# Reading a Binding Site One Replacement at a Time

How does a small protein hold on to a surface that is mostly greasy but is edged with charge and with exposed backbone? Nonpolar side chains must cover the greasy part, yet any polar group buried along the way needs a partner. This is the problem posed by the target here, a predicted flavin-nucleotide-binding protein from Blastocatellia. The binder is a minibinder of 63 residues, built from three helices.

Every structure and every binding outcome below is computed, not measured, so treat them all as model predictions and not as laboratory findings.

Target sequence: MIVPLSDEEARELLRRNKLARLGCITDKWPYVVPVNYIYDDGAVYLHSLPGMKINALRARPEACLQVDEIEDDRRWRSVIAFGHYEEIKDSRRSFYLNELLRHFPWLTPVESRIAFDAEPVPVIIFRIRIEELTGLKEE

Starting binder sequence: MKLTEEKKEFLRDAYEAFGPLGYEIAYKKLEEYDFDNMSDEEKEELYQEVLEEAKRQYEELQQ

Computed backbone of the complex, before any changes:
Amino acid sequence: MIVPLSDEEARELLRRNKLARLGCITDKWPYVVPVNYIYDDGAVYLHSLPGMKINALRARPEACLQVDEIEDDRRWRSVIAFGHYEEIKDSRRSFYLNELLRHFPWLTPVESRIAFDAEPVPVIIFRIRIEELTGLKEE
Amino acid sequence: MKLTEEKKEFLRDAYEAFGPLGYEIAYKKLEEYDFDNMSDEEKEELYQEVLEEAKRQYEELQQ
Repeated sequence: MIVPLSDEEARELLRRNKLARLGCITDKWPYVVPVNYIYDDGAVYLHSLPGMKINALRARPEACLQVDEIEDDRRWRSVIAFGHYEEIKDSRRSFYLNELLRHFPWLTPVESRIAFDAEPVPVIIFRIRIEELTGLKEE
Repeated sequence: MKLTEEKKEFLRDAYEAFGPLGYEIAYKKLEEYDFDNMSDEEKEELYQEVLEEAKRQYEELQQ
């Protein structure tokens, strides 16, 4: 039976996972890229280099982030978090940069492959403060 | 910062060695030095400084 996750189950799924699919609005196609994140106090925090997702999010900050755990066709759980892109450029940047580097010495392989197409800037730290969190499970 | 192809390569090489940490350190070095007017030997020495700093910071993060 497929049923909703409770709010706490959805938050815990985000907290215990590290890999997500980040959804961005572009002018032509929806854009989805695998990303690593950390969850902290109602937001997800990410590091990035310049590239298509950053360009898209700067133009259209509405974003979603999907996480799942799949054991098989009948045992799984999935959440989608919705919110807005916010670059962290203030005194908090150093803290989150270090936390992200501790957990993720590398960006995802896809992100690493497509980096360097844009004018370089320091590593981008951003968050998505979660405005809506939905989840489903089957067990 | 205005990006020449040599600066892009410097950043890419640092990223390939140490990911976003290497990139960040290399970027700061490019802001500090007039990279395009350095000799090839000076550029190589600067890159080795990036690698040494990245290794040190990476080891501290893993504690």

On the target, the greasy part includes Leu49, Leu101, Trp106, Leu107, Phe116 and a stretch from Pro120 to Val123. Arg93 and Arg102 supply positive charge. On the binder, Tyr15, Pro20, Tyr23, Glu24, Tyr27 and Leu61 make most of the contacts, with Leu3, Leu11, Arg12, Leu21 and Tyr58 adding more. Each step below starts from the best design so far. Try to answer each question before reading on.

## 1. Leu61→Tyr

Leu61 sits on the binder's third helix. Its side chain packs against the target's Asn98, Leu101 and Arg102, and its backbone hydrogen-bonds to Arg102. Give me a call on Leu61→Tyr: keep, cut, or indifferent?

Cut; binding is predicted to worsen, and the starting design stays the best so far. The model offers no reliable placement for the variant, so its new contacts can't be read. Perhaps the bulkier, more polar tyrosine fits poorly where leucine sat.

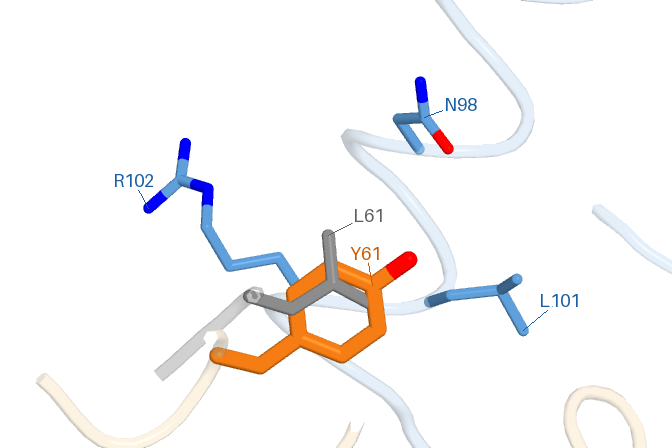
Leu61→Tyr, with the old side chain in gray, the new one in orange and the target's Asn98, Leu101 and Arg102 in blue. Dashes in these pictures mark polar contacts in a single prediction; the discussion ignores those that don't recur across predictions.

## 2. Tyr27→Leu

Tyr27, on the second helix, lies against the target's Pro120, Val121 and Pro122. Might the Tyr27→Leu variant be expected to bind the target more poorly?

Yes, much poorer binding is expected, and the replacement is dropped. The variant's pose is too uncertain to show what Leu27 touches. Leucine is nonpolar too, so greasiness alone seems not to be enough; the broad aromatic ring probably suits this proline-rich stretch better.

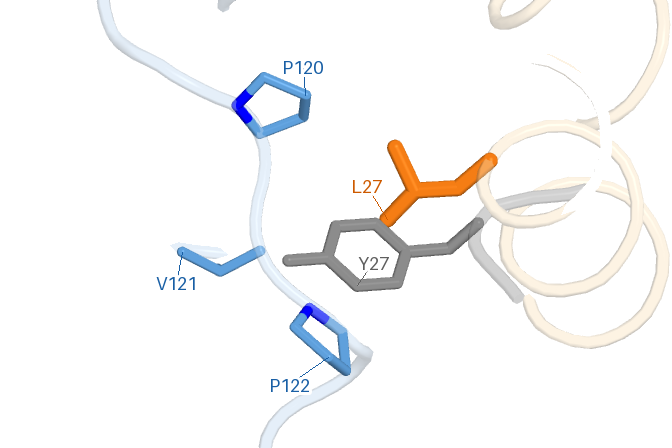
Tyr27→Leu beside the target's Pro120, Val121 and Pro122.

## 3. Tyr23→Phe

Tyr23, also on the second helix, packs against the target's Leu49, Phe116, Pro122 and Val123, while its side chain hydrogen-bonds to the backbone of Val121. The replacement keeps the ring and removes only the hydroxyl. Does the Tyr23→Phe variant hold on to the target more tightly?

Seemingly not; its predicted grip loosens by a large margin, and tyrosine stays. No dependable pose emerges for Phe23. Since the hydroxyl is all that is removed, the lost hydrogen bond to Val121 is the likely cause.

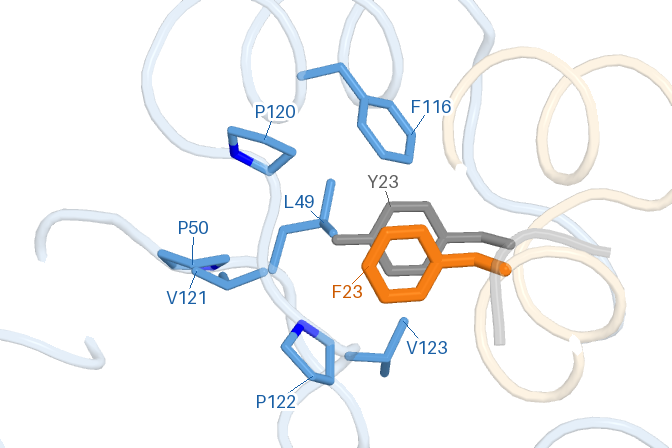
Tyr23→Phe, with target residues including Leu49, Phe116, Val121 and Val123.

## 4. Pro20→Ala

Pro20, on the second helix, packs against the target's His47, Leu101, Trp106 and Leu107. For the Pro20→Ala variant, indicate the direction of any change in binding to the target.

Downward: modelled binding deteriorates plainly, so proline is retained. Here the new contacts can be read. Ala20 has a backbone-to-backbone hydrogen bond with Pro105, but the packing that proline made is gone. The small methyl group probably leaves too much of the greasy surface uncovered.

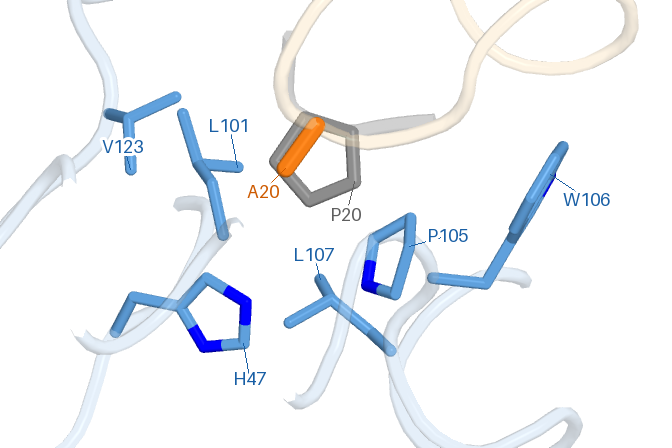
Pro20→Ala, with target residues including His47, Leu101, Pro105, Trp106 and Leu107.

## 5. Tyr15→Arg

Tyr15, on the first helix, is the busiest residue in the interface. It packs against the target's Leu49, Trp106, Leu107, Ser112 and Phe116, and its side chain hydrogen-bonds to Ser112 and to the backbone of Leu107. Quick sanity check on Tyr15→Arg: gain, loss, or wash?

Loss, and a large one by prediction; the best design so far is unchanged. Arg15 has no placement worth trusting. A likely reason is that a positive charge is a poor substitute for an aromatic ring among so many nonpolar neighbors.

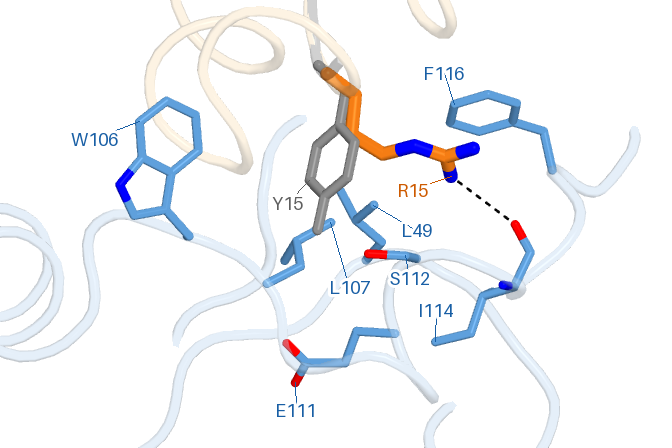
Tyr15→Arg, with target residues including Leu49, Trp106, Leu107, Ser112 and Phe116.

## 6. Ala17→Phe with Leu61→Arg

Two replacements arrive together. Ala17, on the first helix, only grazes the target's Trp106. Leu61 packs against Asn98, Leu101 and Arg102, with its backbone hydrogen-bonded to Arg102. My supervisor asked me to check this, so I would be grateful for your help: is the version with Ala17→Phe and Leu61→Arg a better binder than the best design so far?

No, it's predicted to be a much poorer binder, and neither replacement is carried forward. Neither new side chain can be placed with confidence. Arginine would bring positive charge close to the target's Arg102, which may hurt, but the pair doesn't show which replacement does the damage.

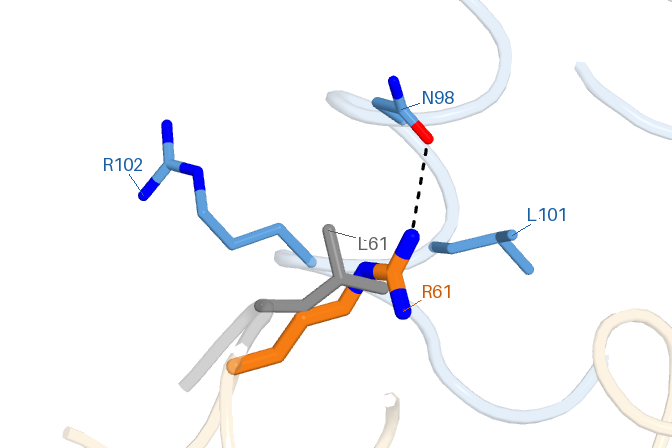
Leu61→Arg beside the target's Asn98, Leu101 and Arg102.

## 7. Tyr15→Phe with Tyr23→Phe

This pair strips the hydroxyl from two tyrosines. Tyr15 uses its own to reach Ser112 and the backbone of Leu107; Tyr23 uses its own to reach the backbone of Val121. Both rings also pack against Leu49 and Phe116. Give me a call on Tyr15→Phe plus Tyr23→Phe: keep, cut, or indifferent?

Cut; binding is predicted to worsen greatly, and both tyrosines stay. The model can't settle the pose. Tyr23→Phe has already looked just as harmful by itself, so it could account for the result, and the share due to position 15 remains unknown.

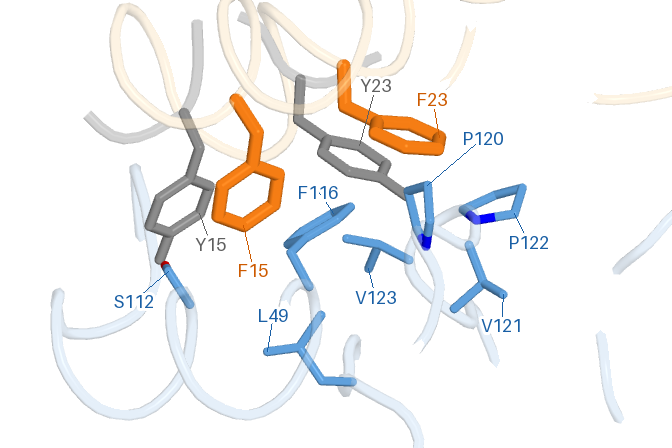
Tyr15→Phe and Tyr23→Phe, with target residues including Leu49, Ser112, Phe116 and Val121.

## 8. Pro20→Lys

Position 20 returns, still with proline packed against His47, Leu101, Trp106 and Leu107. Might the Pro20→Lys variant be expected to bind the target more poorly?

Yes, far poorer binding is expected, and proline holds its place. The contacts of Lys20 can't be read with any certainty. Lysine is long enough to reach the surface, but its charge is probably unwelcome against such nonpolar neighbors.

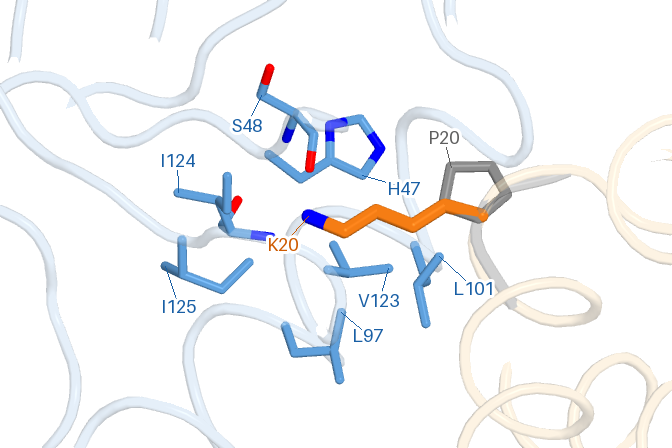
Pro20→Lys, the variant laid onto the earlier design's pose, with target residues including His47, Leu101 and Val123.

## 9. Glu24→Leu

Glu24, on the second helix, forms a salt bridge with the target's Arg93. It also packs against Leu97 and Val123, and its side chain hydrogen-bonds to the backbone of Val123. Does the Glu24→Leu variant hold on to the target more tightly?

Seemingly not; its predicted grip loosens severely, and glutamate stays. The variant's pose is unresolved. Leucine could still pack, but it can't pair with Arg93's charge or replace the hydrogen bond, which probably explains the drop.

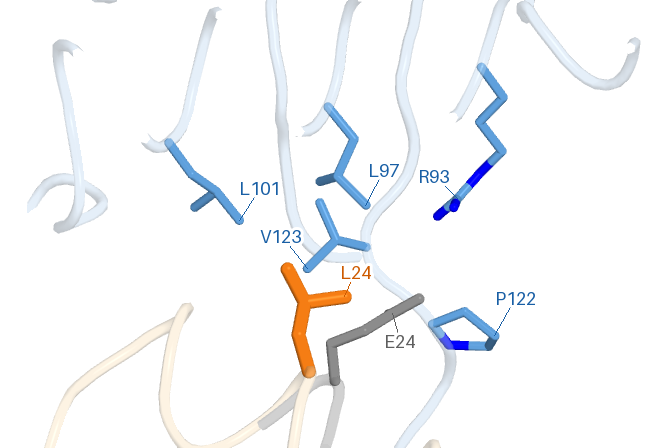
Glu24→Leu, with target residues including Arg93, Leu97 and Val123.

## 10. Leu61→Ala

Leu61 comes up again, with its packing on Asn98, Leu101 and Arg102 and its backbone hydrogen bond to Arg102. This time the side chain shrinks. For the Leu61→Ala variant, indicate the direction of any change in binding to the target.

Downward: computed binding deteriorates sharply, and leucine is kept. No firm pose is available for Ala61. Alanine is probably too small to fill the space, just as tyrosine may be too large for it.

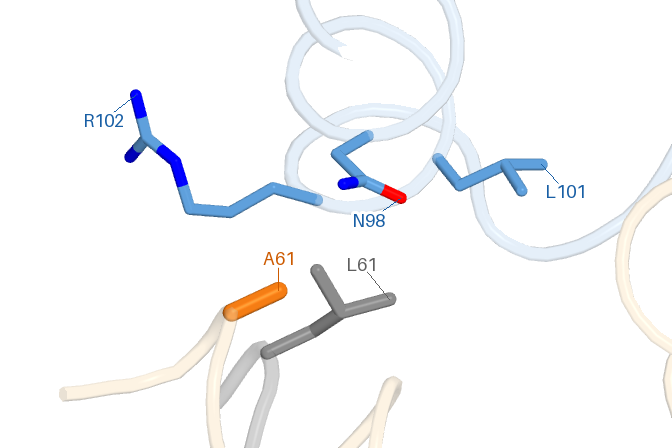
Leu61→Ala beside the target's Asn98, Leu101 and Arg102.

## 11. Glu24→Lys

Glu24 still has its salt bridge to Arg93, its packing on Leu97 and Val123 and its hydrogen bond to the backbone of Val123. The replacement reverses its charge. Quick sanity check on Glu24→Lys: gain, loss, or wash?

Loss, again a large one by prediction, so glutamate remains. What Lys24 would touch is unclear. Two positive charges repel, so a lysine facing Arg93 is a likely source of trouble.

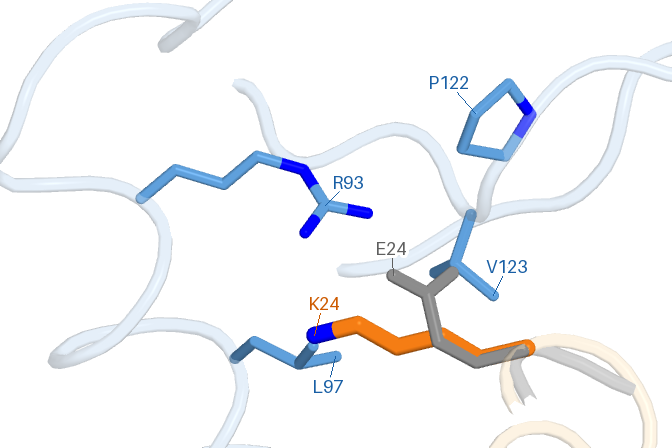
Glu24→Lys, the variant laid onto the earlier design's pose, with the target's Arg93, Leu97, Pro122 and Val123.

## 12. Leu3→Phe

Leu3 lies in the loop before the first helix, where it packs against the target's Pro120. My supervisor asked me to check this, so I would be grateful for your help: is the Leu3→Phe version a better binder than the best design so far?

Yes, it's the better binder by prediction, and Phe3 is carried forward. Phe3 still packs against Pro120, and the binder's Lys8 now packs there too. The larger aromatic side chain probably covers the proline more fully.

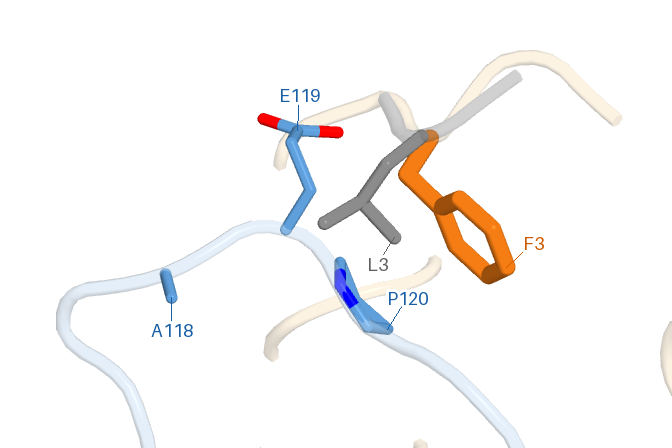
Leu3→Phe beside the target's Ala118, Glu119 and Pro120.

## 13. Phe18→Asn with Pro20→Ile

Phe18, at the end of the first helix, makes only slight contact with the target's Pro105 and Trp106. Pro20 packs against His47, Leu101, Trp106 and Leu107. Give me a call on Phe18→Asn plus Pro20→Ile: keep, cut, or indifferent?

Keep; binding is predicted to improve, and both replacements join the best design so far. Asn18 touches as little as Phe18 did. Ile20 keeps His47, Leu101 and Leu107, gives up Trp106, and adds Leu49, Val123 and a backbone-to-backbone hydrogen bond with Pro105. Elsewhere, Tyr15 no longer packs against Leu107, nor Tyr23 against Val121 and Pro122. The wider nonpolar contact of Ile20 is a plausible source of the gain, though the two replacements aren't separated.

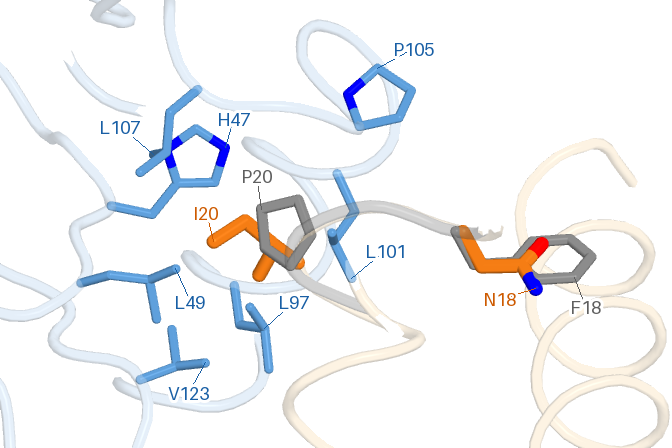
Phe18→Asn and Pro20→Ile, with target residues including His47, Leu49, Leu101, Pro105 and Val123.

## 14. Phe3→Asn with Gly19→Met

Phe3 packs against the target's Pro120. Gly19, in the loop between the first two helices, lightly brushes Pro105 and Trp106. Might the variant with Phe3→Asn and Gly19→Met be expected to bind the target more poorly?

Yes, much poorer binding is expected, and both replacements are left out. The pose is too doubtful to interpret. Polar asparagine is a weaker match for Pro120, and methionine puts bulk where glycine had no side chain; either could be responsible.

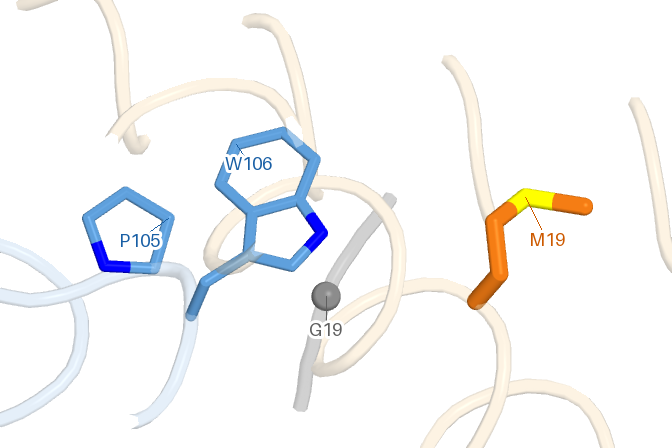
Gly19→Met, the variant laid onto the earlier design's pose, with the target's Pro105 and Trp106.

## 15. Ile20→Ala

Ile20 now packs against the target's His47, Leu49, Leu101, Leu107 and Val123, and shares a backbone-to-backbone hydrogen bond with Pro105. Does the Ile20→Ala variant hold on to the target more tightly?

Seemingly not; its predicted grip loosens by a wide margin, and isoleucine stays. Ala20 has no well-defined pose this time. As with the earlier loss of proline, the likely cause is that alanine is too small to cover the nonpolar surface.

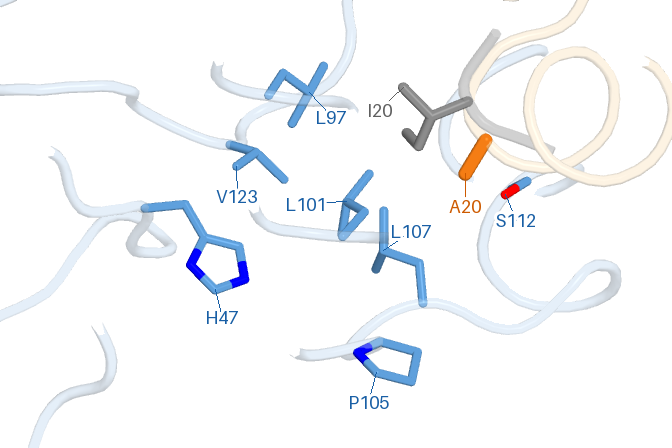
Ile20→Ala, with target residues including His47, Leu101, Pro105, Leu107 and Val123.

## 16. Arg12→Lys

Arg12, on the first helix, packs against the target's Phe116. For the Arg12→Lys variant, indicate the direction of any change in binding to the target.

No directional change is predicted, and the best design so far keeps its arginine. Lys12 packs against Phe116 as well. Both side chains are long and positively charged, so they can probably do the same job.

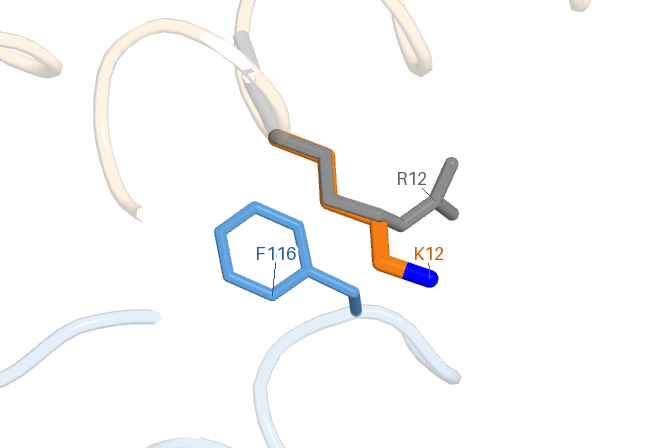
Arg12→Lys beside the target's Phe116.

## 17. Glu16→Val

Glu16, on the first helix, has only a glancing contact with the target's Trp106. Quick sanity check on Glu16→Val: gain, loss, or wash?

Wash, as far as the model can tell, and glutamate stays. The backbone of Val16 does gain a hydrogen bond to Trp106, yet predicted binding doesn't move; the contacts don't explain why.

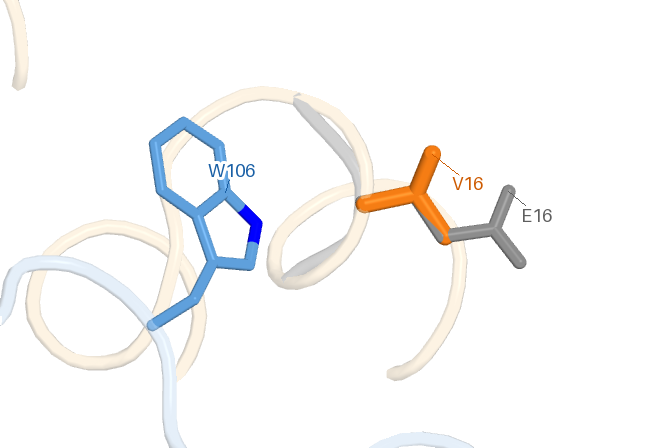
Glu16→Val beside the target's Trp106.

## 18. Ala17→Phe

Ala17 reappears, now by itself, with its faint contact to the target's Trp106. My supervisor asked me to check this, so I would be grateful for your help: is the Ala17→Phe version a better binder than the best design so far?

No, they're predicted to be on par, and alanine is retained. Phe17 also does no more than skim Trp106. The added ring apparently finds little of the target to cover.

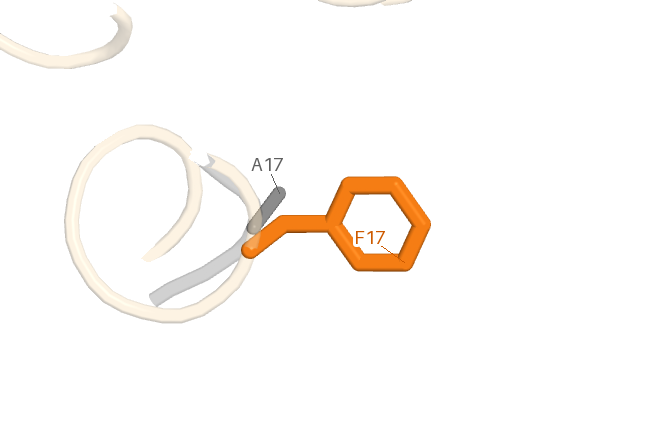
Ala17→Phe, where no target residue is close enough to be drawn.

## The best design overall

The best design carries Leu3→Phe, Phe18→Asn and Pro20→Ile, and is predicted to bind far better than the starting one. Its modelled interface is confident, and includes a salt bridge between the binder's Lys8 and the target's Glu119.

Final binder sequence: MKFTEEKKEFLRDAYEANGILGYEIAYKKLEEYDFDNMSDEEKEELYQEVLEEAKRQYEELQQ

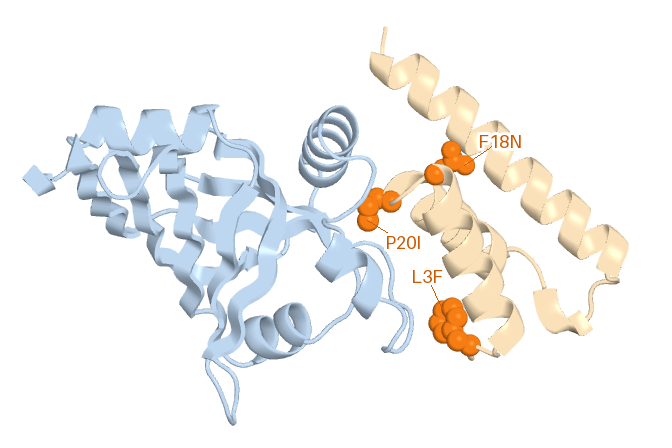
The whole final complex, with the target in pale blue, the binder in pale orange and the side chains that differ from the start as orange spheres.

## What this target wants from a binder

The predictions favor a nonpolar core with a few well-matched polar contacts. Position 20 wants a nonpolar side chain with some bulk: isoleucine or proline, not alanine or lysine. Position 61 favors leucine over both the smaller alanine and the larger tyrosine; arginine also fared badly there, though only alongside another replacement.

Tyrosine is favored at position 23, where the hydroxyl matters as well as the ring, and at position 27, where leucine falls short. At position 15 it is clearly preferred to arginine, but the worth of its hydroxyl was never tested separately. Position 24 wants glutamate, facing Arg93; neither a neutral nor a positive side chain replaces it. Phenylalanine suits position 3, against Pro120.

Positions 12, 16 and 17 tolerate the single replacements tried in the later design, so they offer less to gain. Asn18 is part of the best design, but its own contribution is unresolved. Above all, the predictions advise against placing positive charge at positions 15, 20 or 24, trimming the nonpolar side chains at 20 and 61, or removing the hydroxyl of Tyr23.